# Designing a nanobody against a carboxymuconolactone decarboxylase family protein

The target is a bacterial carboxymuconolactone decarboxylase family protein.

Target sequence: MSKTENGEKILSILNPGAAEQVKALLNDIAPDFAKIFVEFPFGTIYARENLDLRSREIATLAALVTKGTAPGEIKTHIVCALNAGLTREEIVEIIMQMAVYAGFPEAISGLALAKEVFTELDAQ

Starting nanobody, numbered sequentially: EVQLVESGGGQVETGGSLRLSCQASGSTSDLKAMAWFRQRPGKEREFVATIQLNTGIRTYGSSVKGRFTISRDNAKSTVYLQMNSLKPEDTAVYYCYAASLDDASWGQGTQVTVSS

The predicted pose of the binder on its target:
Amino acid sequence: MSKTENGEKILSILNPGAAEQVKALLNDIAPDFAKIFVEFPFGTIYARENLDLRSREIATLAALVTKGTAPGEIKTHIVCALNAGLTREEIVEIIMQMAVYAGFPEAISGLALAKEVFTELDAQ
Amino acid sequence: EVQLVESGGGQVETGGSLRLSCQASGSTSDLKAMAWFRQRPGKEREFVATIQLNTGIRTYGSSVKGRFTISRDNAKSTVYLQMNSLKPEDTAVYYCYAASLDDASWGQGTQVTVSS
Repeated sequence: MSKTENGEKILSILNPGAAEQVKALLNDIAPDFAKIFVEFPFGTIYARENLDLRSREIATLAALVTKGTAPGEIKTHIVCALNAGLTREEIVEIIMQMAVYAGFPEAISGLALAKEVFTELDAQ
Repeated sequence: EVQLVESGGGQVETGGSLRLSCQASGSTSDLKAMAWFRQRPGKEREFVATIQLNTGIRTYGSSVKGRFTISRDNAKSTVYLQMNSLKPEDTAVYYCYAASLDDASWGQGTQVTVSS
């Protein structure tokens, strides 16, 4: 299976439609970026077998909440975490843990974003 | 390893409705997601809708959100696409897609034609 095919498969499980969204947003100025978005993070890194998708999303959430600079990506990866098999309670615990290692402002911001995601999913 | 059979395509007038079905068979216990894609005439294949089979989280392409609804049966082996308020731009071959961690499968497609 090619990097593109693996990336599409993993994205369909974790974040369906993400590649189309990136393409629609950025194809006018970065025409290859949607392909890179599929092939590298998902088709290359996430496709490696020695760490499962659940564990990868835990690590990704920890990194994104700690950085705090990409709220859209935090929300995206909360959905990915749910689809990788984490519970809402586990996601809250991961973000709360960042109060110890990143700071209370980062954890509070992450929790507010998680609440937004859960509210949006409940409205489906 | 998983076989997908679409049904429910056909011809309908603008503003009408159709319901597509996709039945999965074979090694279905490991499936994580089922989705609909479409290929409009002269266009590349595009995402329409998906449902994650464990969480029930549904996602839609921007052009169909609010008009199309993906759903599944209790056994999680069949997914449906309810297409309402159809437009001529929705004319396409609609493909079912299913993914597990190890593999992905495509259906053969079903034609939907929306006449003015």

All structures and binding effects here are computed predictions, not measurements.

1. Problem: The binder's Ala33 rests against target Ile13. If only gains in binding count, does glycine in its place qualify? Solution: It doesn't; predicted binding goes down. Glycine makes no steady target contact, so the lost methyl group probably matters.

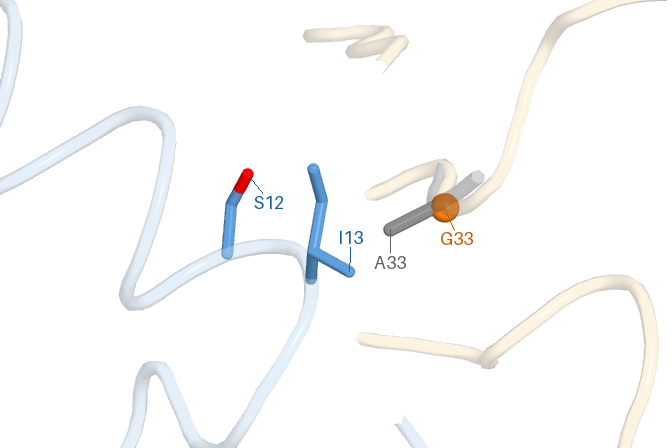
Glycine (orange) in place of Ala33 (gray), with target Ser12 and Ile13 (blue). Here and below, any dashes link polar atoms that lie close in one sampled model; some don't hold up in repeat predictions, and the text doesn't count them.

2. Problem: The binder's Asp102 grazes target Met1 and Lys9. What would you anticipate from valine in its place? Solution: Essentially no predicted change. Valine stays equally peripheral, suggesting that the negative charge contributes little.

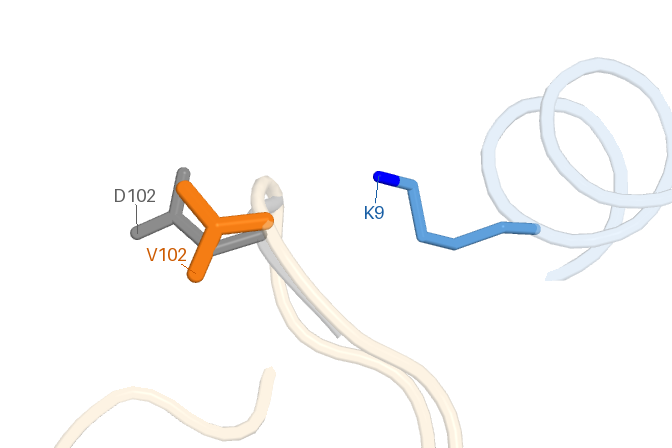
Valine in place of Asp102, with target Lys9.

3. Problem: Is binding better with aspartate in place of Ser100, which brushes target Lys9 and Ile13? Solution: No, it is predicted to be about the same. Aspartate remains marginal, and a new hydrogen bond from the binder's Asp102 backbone to target Lys9 brings no evident benefit.

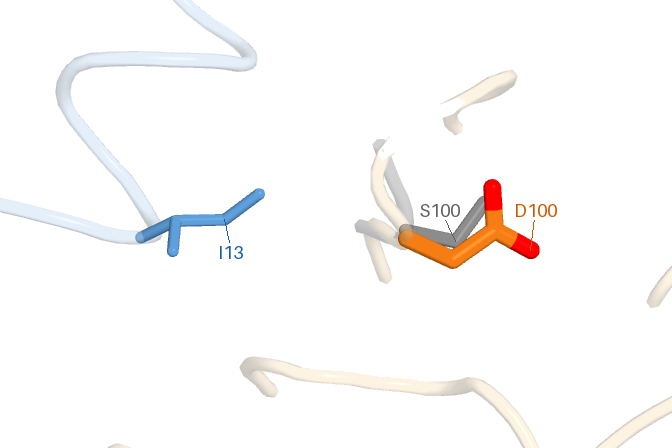
Aspartate in place of Ser100, with target Ile13.

4. Problem: Would tyrosines in place of Ser100 and Asp102, both skimming target Lys9, help or hurt? Solution: Hurt, and badly, in the prediction. Both positions keep their faint contacts, which leaves the drop unexplained.

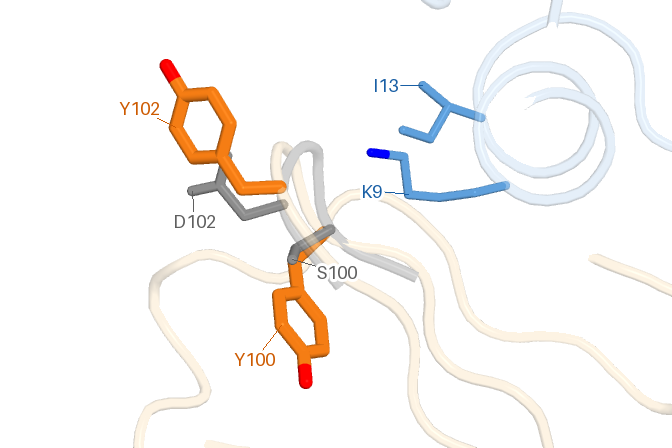
Tyrosines in place of Ser100 and Asp102, with target Lys9 and Ile13.

5. Problem: The binder's Ile57 lies against target Leu82 and Leu121, while its Asp103 grazes Met1 and Lys9. Leucine in place of Ile57 and valine in place of Asp103: gain, loss, or wash? Solution: A large predicted loss. Leucine keeps only Leu121. The binder's Gln52 and Thr55 lose their hydrogen bonds to target Asn83, and target Ile13 trades contact with Ala33 for Gln52. A disturbed CDR2 loop may be responsible, but neither change is tested alone.

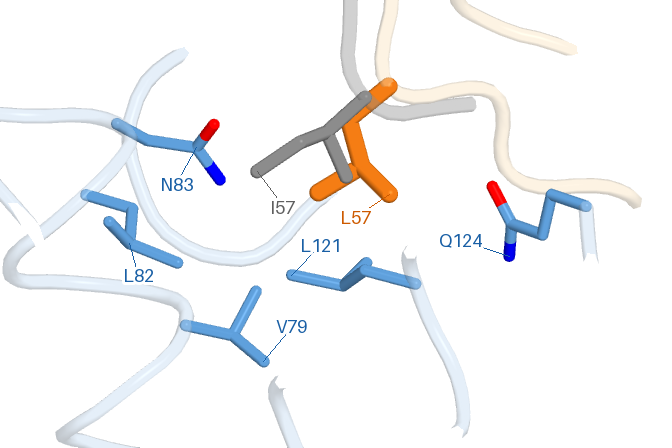
Leucine in place of Ile57, with target Leu82, Asn83 and Leu121.

6. Problem: The binder's Thr55 hydrogen-bonds to target Asn83. What is the expected outcome of phenylalanine in its place? Solution: Probably much weaker binding. The ring meets target Leu82 but cannot form that bond, and the salt bridge from binder Glu44 to target Lys23 also disappears. Hydrophobic contact seems poor compensation.

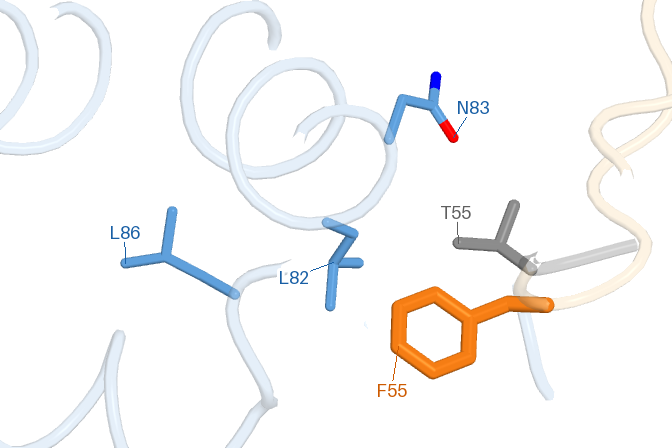
Phenylalanine in place of Thr55, with target Leu82, Asn83 and Leu86.

7. Problem: Ala99, in the binder's CDR3 loop, sits against target Ile13. Does leucine in its place qualify as an improvement? Solution: It doesn't; predicted binding falls sharply. The nanobody can no longer be placed reliably on the target, perhaps because leucine needs too much room.

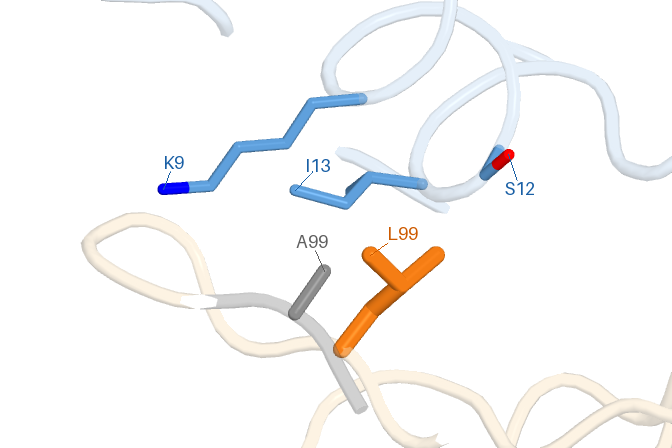
Leucine in place of Ala99, with target Lys9, Ser12 and Ile13.

8. Problem: What would you anticipate from polar glutamine in place of Ala99, at that same contact with target Ile13? Solution: A steep predicted decline. The nanobody docks differently, with glutamine against target Ser12. Two larger residues of different chemistry fare badly, suggesting a size limit.

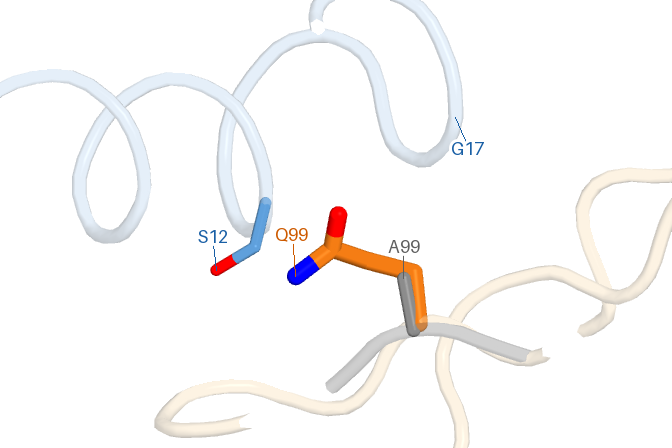
Glutamine in place of Ala99, with target Ser12 and Gly17 and the old binder overlaid on the new pose.

9. Problem: The binder's Leu101 backbone hydrogen-bonds to target Lys9, and its Ser100 brushes Lys9 and Ile13. Is binding better with aspartate in place of Ser100 and proline in place of Leu101? Solution: No, modelled binding is about the same. Proline keeps the bond, plausibly because it needs only a backbone carbonyl, and the binder's Asp102 adds one as in design 3.

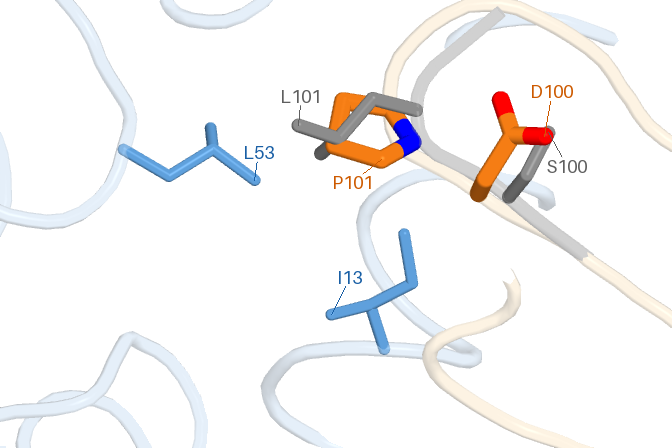
Aspartate and proline in place of Ser100 and Leu101, with target Ile13 and Leu53.

10. Problem: The binder's Gln52 touches target Asn83 and hydrogen-bonds to its backbone, while Asp102 skims target Met1 and Lys9. Would asparagine in place of Gln52 and lysine in place of Asp102 help or hurt? Solution: Help, by prediction; this design replaces the start as the running best. Asn52 still touches Asn83 but bonds to the target's Ile13 backbone, and Lys102 only grazes Lys9. The shorter amide may fit better, though credit cannot be assigned to either change.

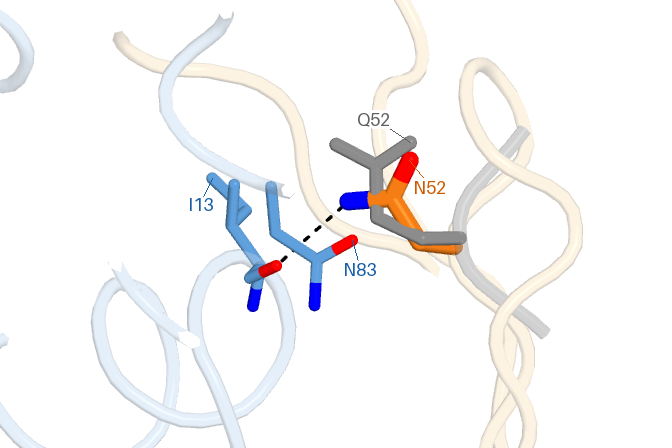
Asparagine in place of Gln52, with target Ile13 and Asn83.

11. Problem: Serine in place of Thr50, which leans on target Pro16: gain, loss, or wash? Solution: A predicted gain, carried forward in the running best. Serine keeps the contact, and the binder's Thr59 joins it. Removing a methyl group may let Pro16 settle closer.

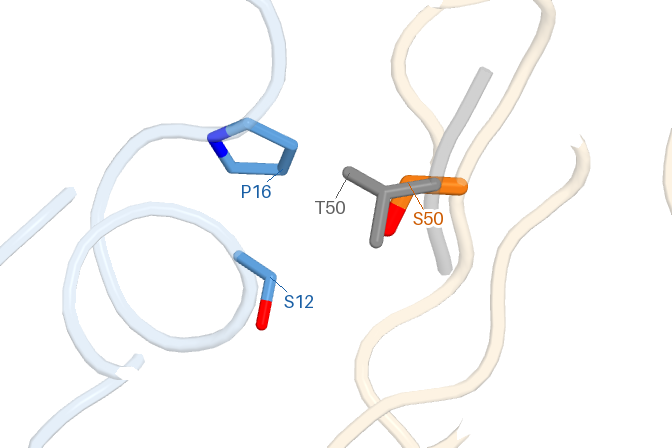
Serine in place of Thr50, with target Ser12 and Pro16.

12. Problem: The binder's Tyr97 rests on target Ser12, and its Lys102 lightly touches Met1 and Lys9. What is expected from lysine in place of Tyr97 and arginine in place of Lys102? Solution: Probably diminished binding. Lys97 hydrogen-bonds to Ser12, Arg102 stays peripheral, and binder Phe37 reaches target Glu20. However, target Ile13 loses its contacts with Ala33 and Ala99 and its bond to Asn52, which likely outweighs the pair's gains.

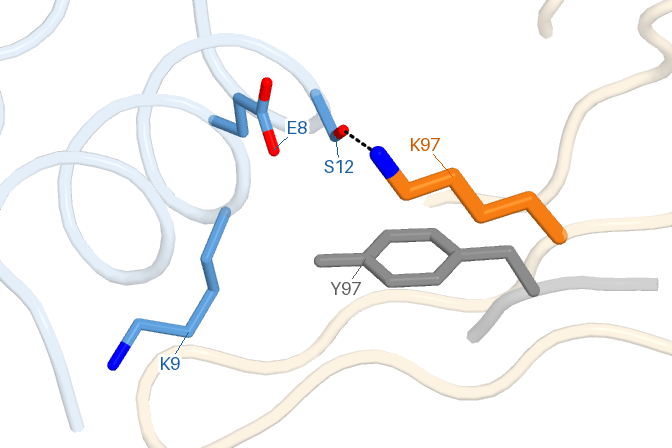
Lysine in place of Tyr97, with target Glu8, Lys9 and Ser12.

13. Problem: The binder's Thr55 still hydrogen-bonds to target Asn83. With a budget only for improvements, does asparagine in its place qualify? Solution: It qualifies; predicted binding goes up, making this the running best. Asn55 bonds to both Asn83 and the target's Leu82 backbone, so its amide apparently suits a site that phenylalanine does not. Elsewhere, binder Phe37 meets target Glu20 and the Lys102 backbone bonds to target Lys9, while Asn52 releases target Ile13.

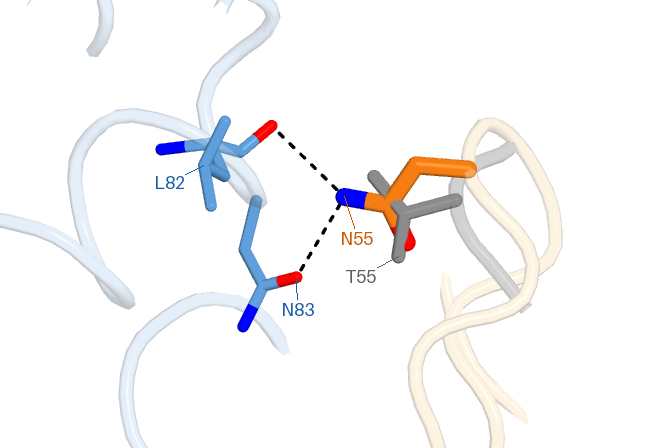
Asparagine in place of Thr55, with target Leu82 and Asn83.

14. Problem: The binder's Asn52 now hydrogen-bonds to both backbone and side chain of target Asn83. Is binding better with leucine in its place? Solution: No, it is predicted to be far worse. Leucine touches target Ile13 and Asn83 without those bonds, and the binder's Phe37 and Ile57 lose their packing. Since the two side chains are similar in size, polarity probably matters.

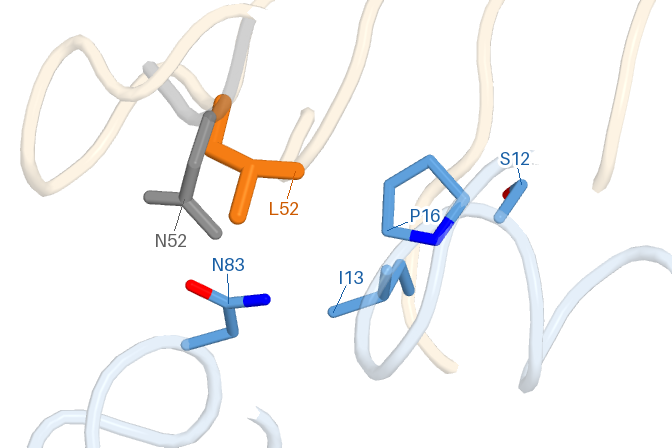
Leucine in place of Asn52, with target Ile13, Pro16 and Asn83.

15. Problem: The binder's Ser100 skims target Lys9 and Ile13, and its Ala104 lies against Lys9. Would glycine in place of Ser100 and valine in place of Ala104 help or hurt? Solution: Neither, really, in the prediction. Both positions keep their contacts. Elsewhere, new hydrogen bonds to target Ser12 and Glu20 may offset lost packing against Glu20.

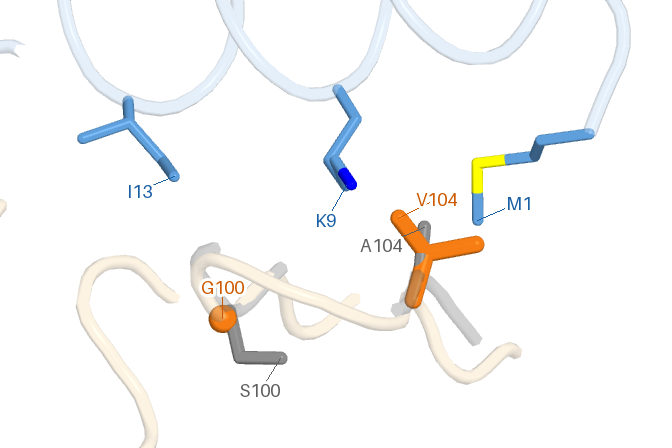
Glycine and valine in place of Ser100 and Ala104, with target Met1, Lys9 and Ile13.

16. Problem: The binder's Ser50 contacts target Pro16, and its Ala99 contacts Ile13. Valine in place of Ser50 and leucine in place of Ala99: gain, loss, or wash? Solution: A large predicted loss. No trustworthy binding arrangement emerges. Leucine alone has this effect in design 7, so it probably suffices here, leaving valine's effect unknown.

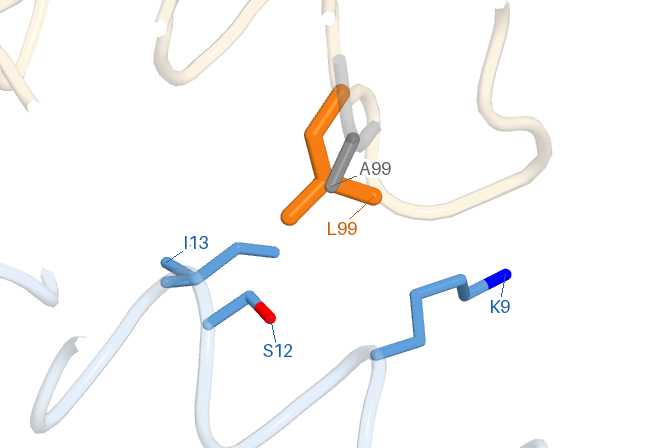
Leucine in place of Ala99, with target Lys9, Ser12 and Ile13.

The overall best is design 13, carrying Ser50, Asn52, Asn55 and Lys102. It has a confidently modelled interface and is predicted to bind far better than the start.

Final sequence: EVQLVESGGGQVETGGSLRLSCQASGSTSDLKAMAWFRQRPGKEREFVASINLNNGIRTYGSSVKGRFTISRDNAKSTVYLQMNSLKPEDTAVYYCYAASLKDASWGQGTQVTVSS

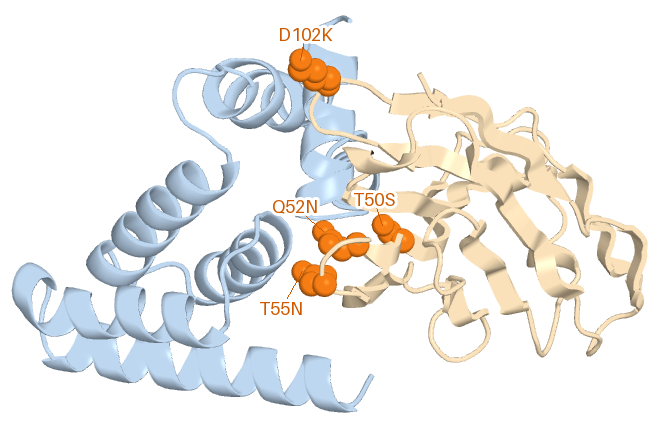
The final complex, with the target pale blue, the binder pale orange and the changed side chains as orange spheres.

The predictions favor short amides at binder positions 52 and 55, hydrogen-bonding around target Leu82 and Asn83, serine at 50 against target Pro16, and alanines at 33 and 99 against target Ile13. The favored design also keeps Ile57 on target Leu82 and Leu121, and Tyr97 on target Ser12, though neither is changed alone. Its framework residues Phe37, Glu44 and Phe47 contact the target between Pro16 and Lys23 and are never varied.

Binder positions 100 to 102 are more tolerant, holding target Lys9 mainly through backbone bonds. The predictions argue against glycine at 33, larger residues at 99, hydrophobic replacements at 52 or 55, and paired tyrosines at 100 and 102.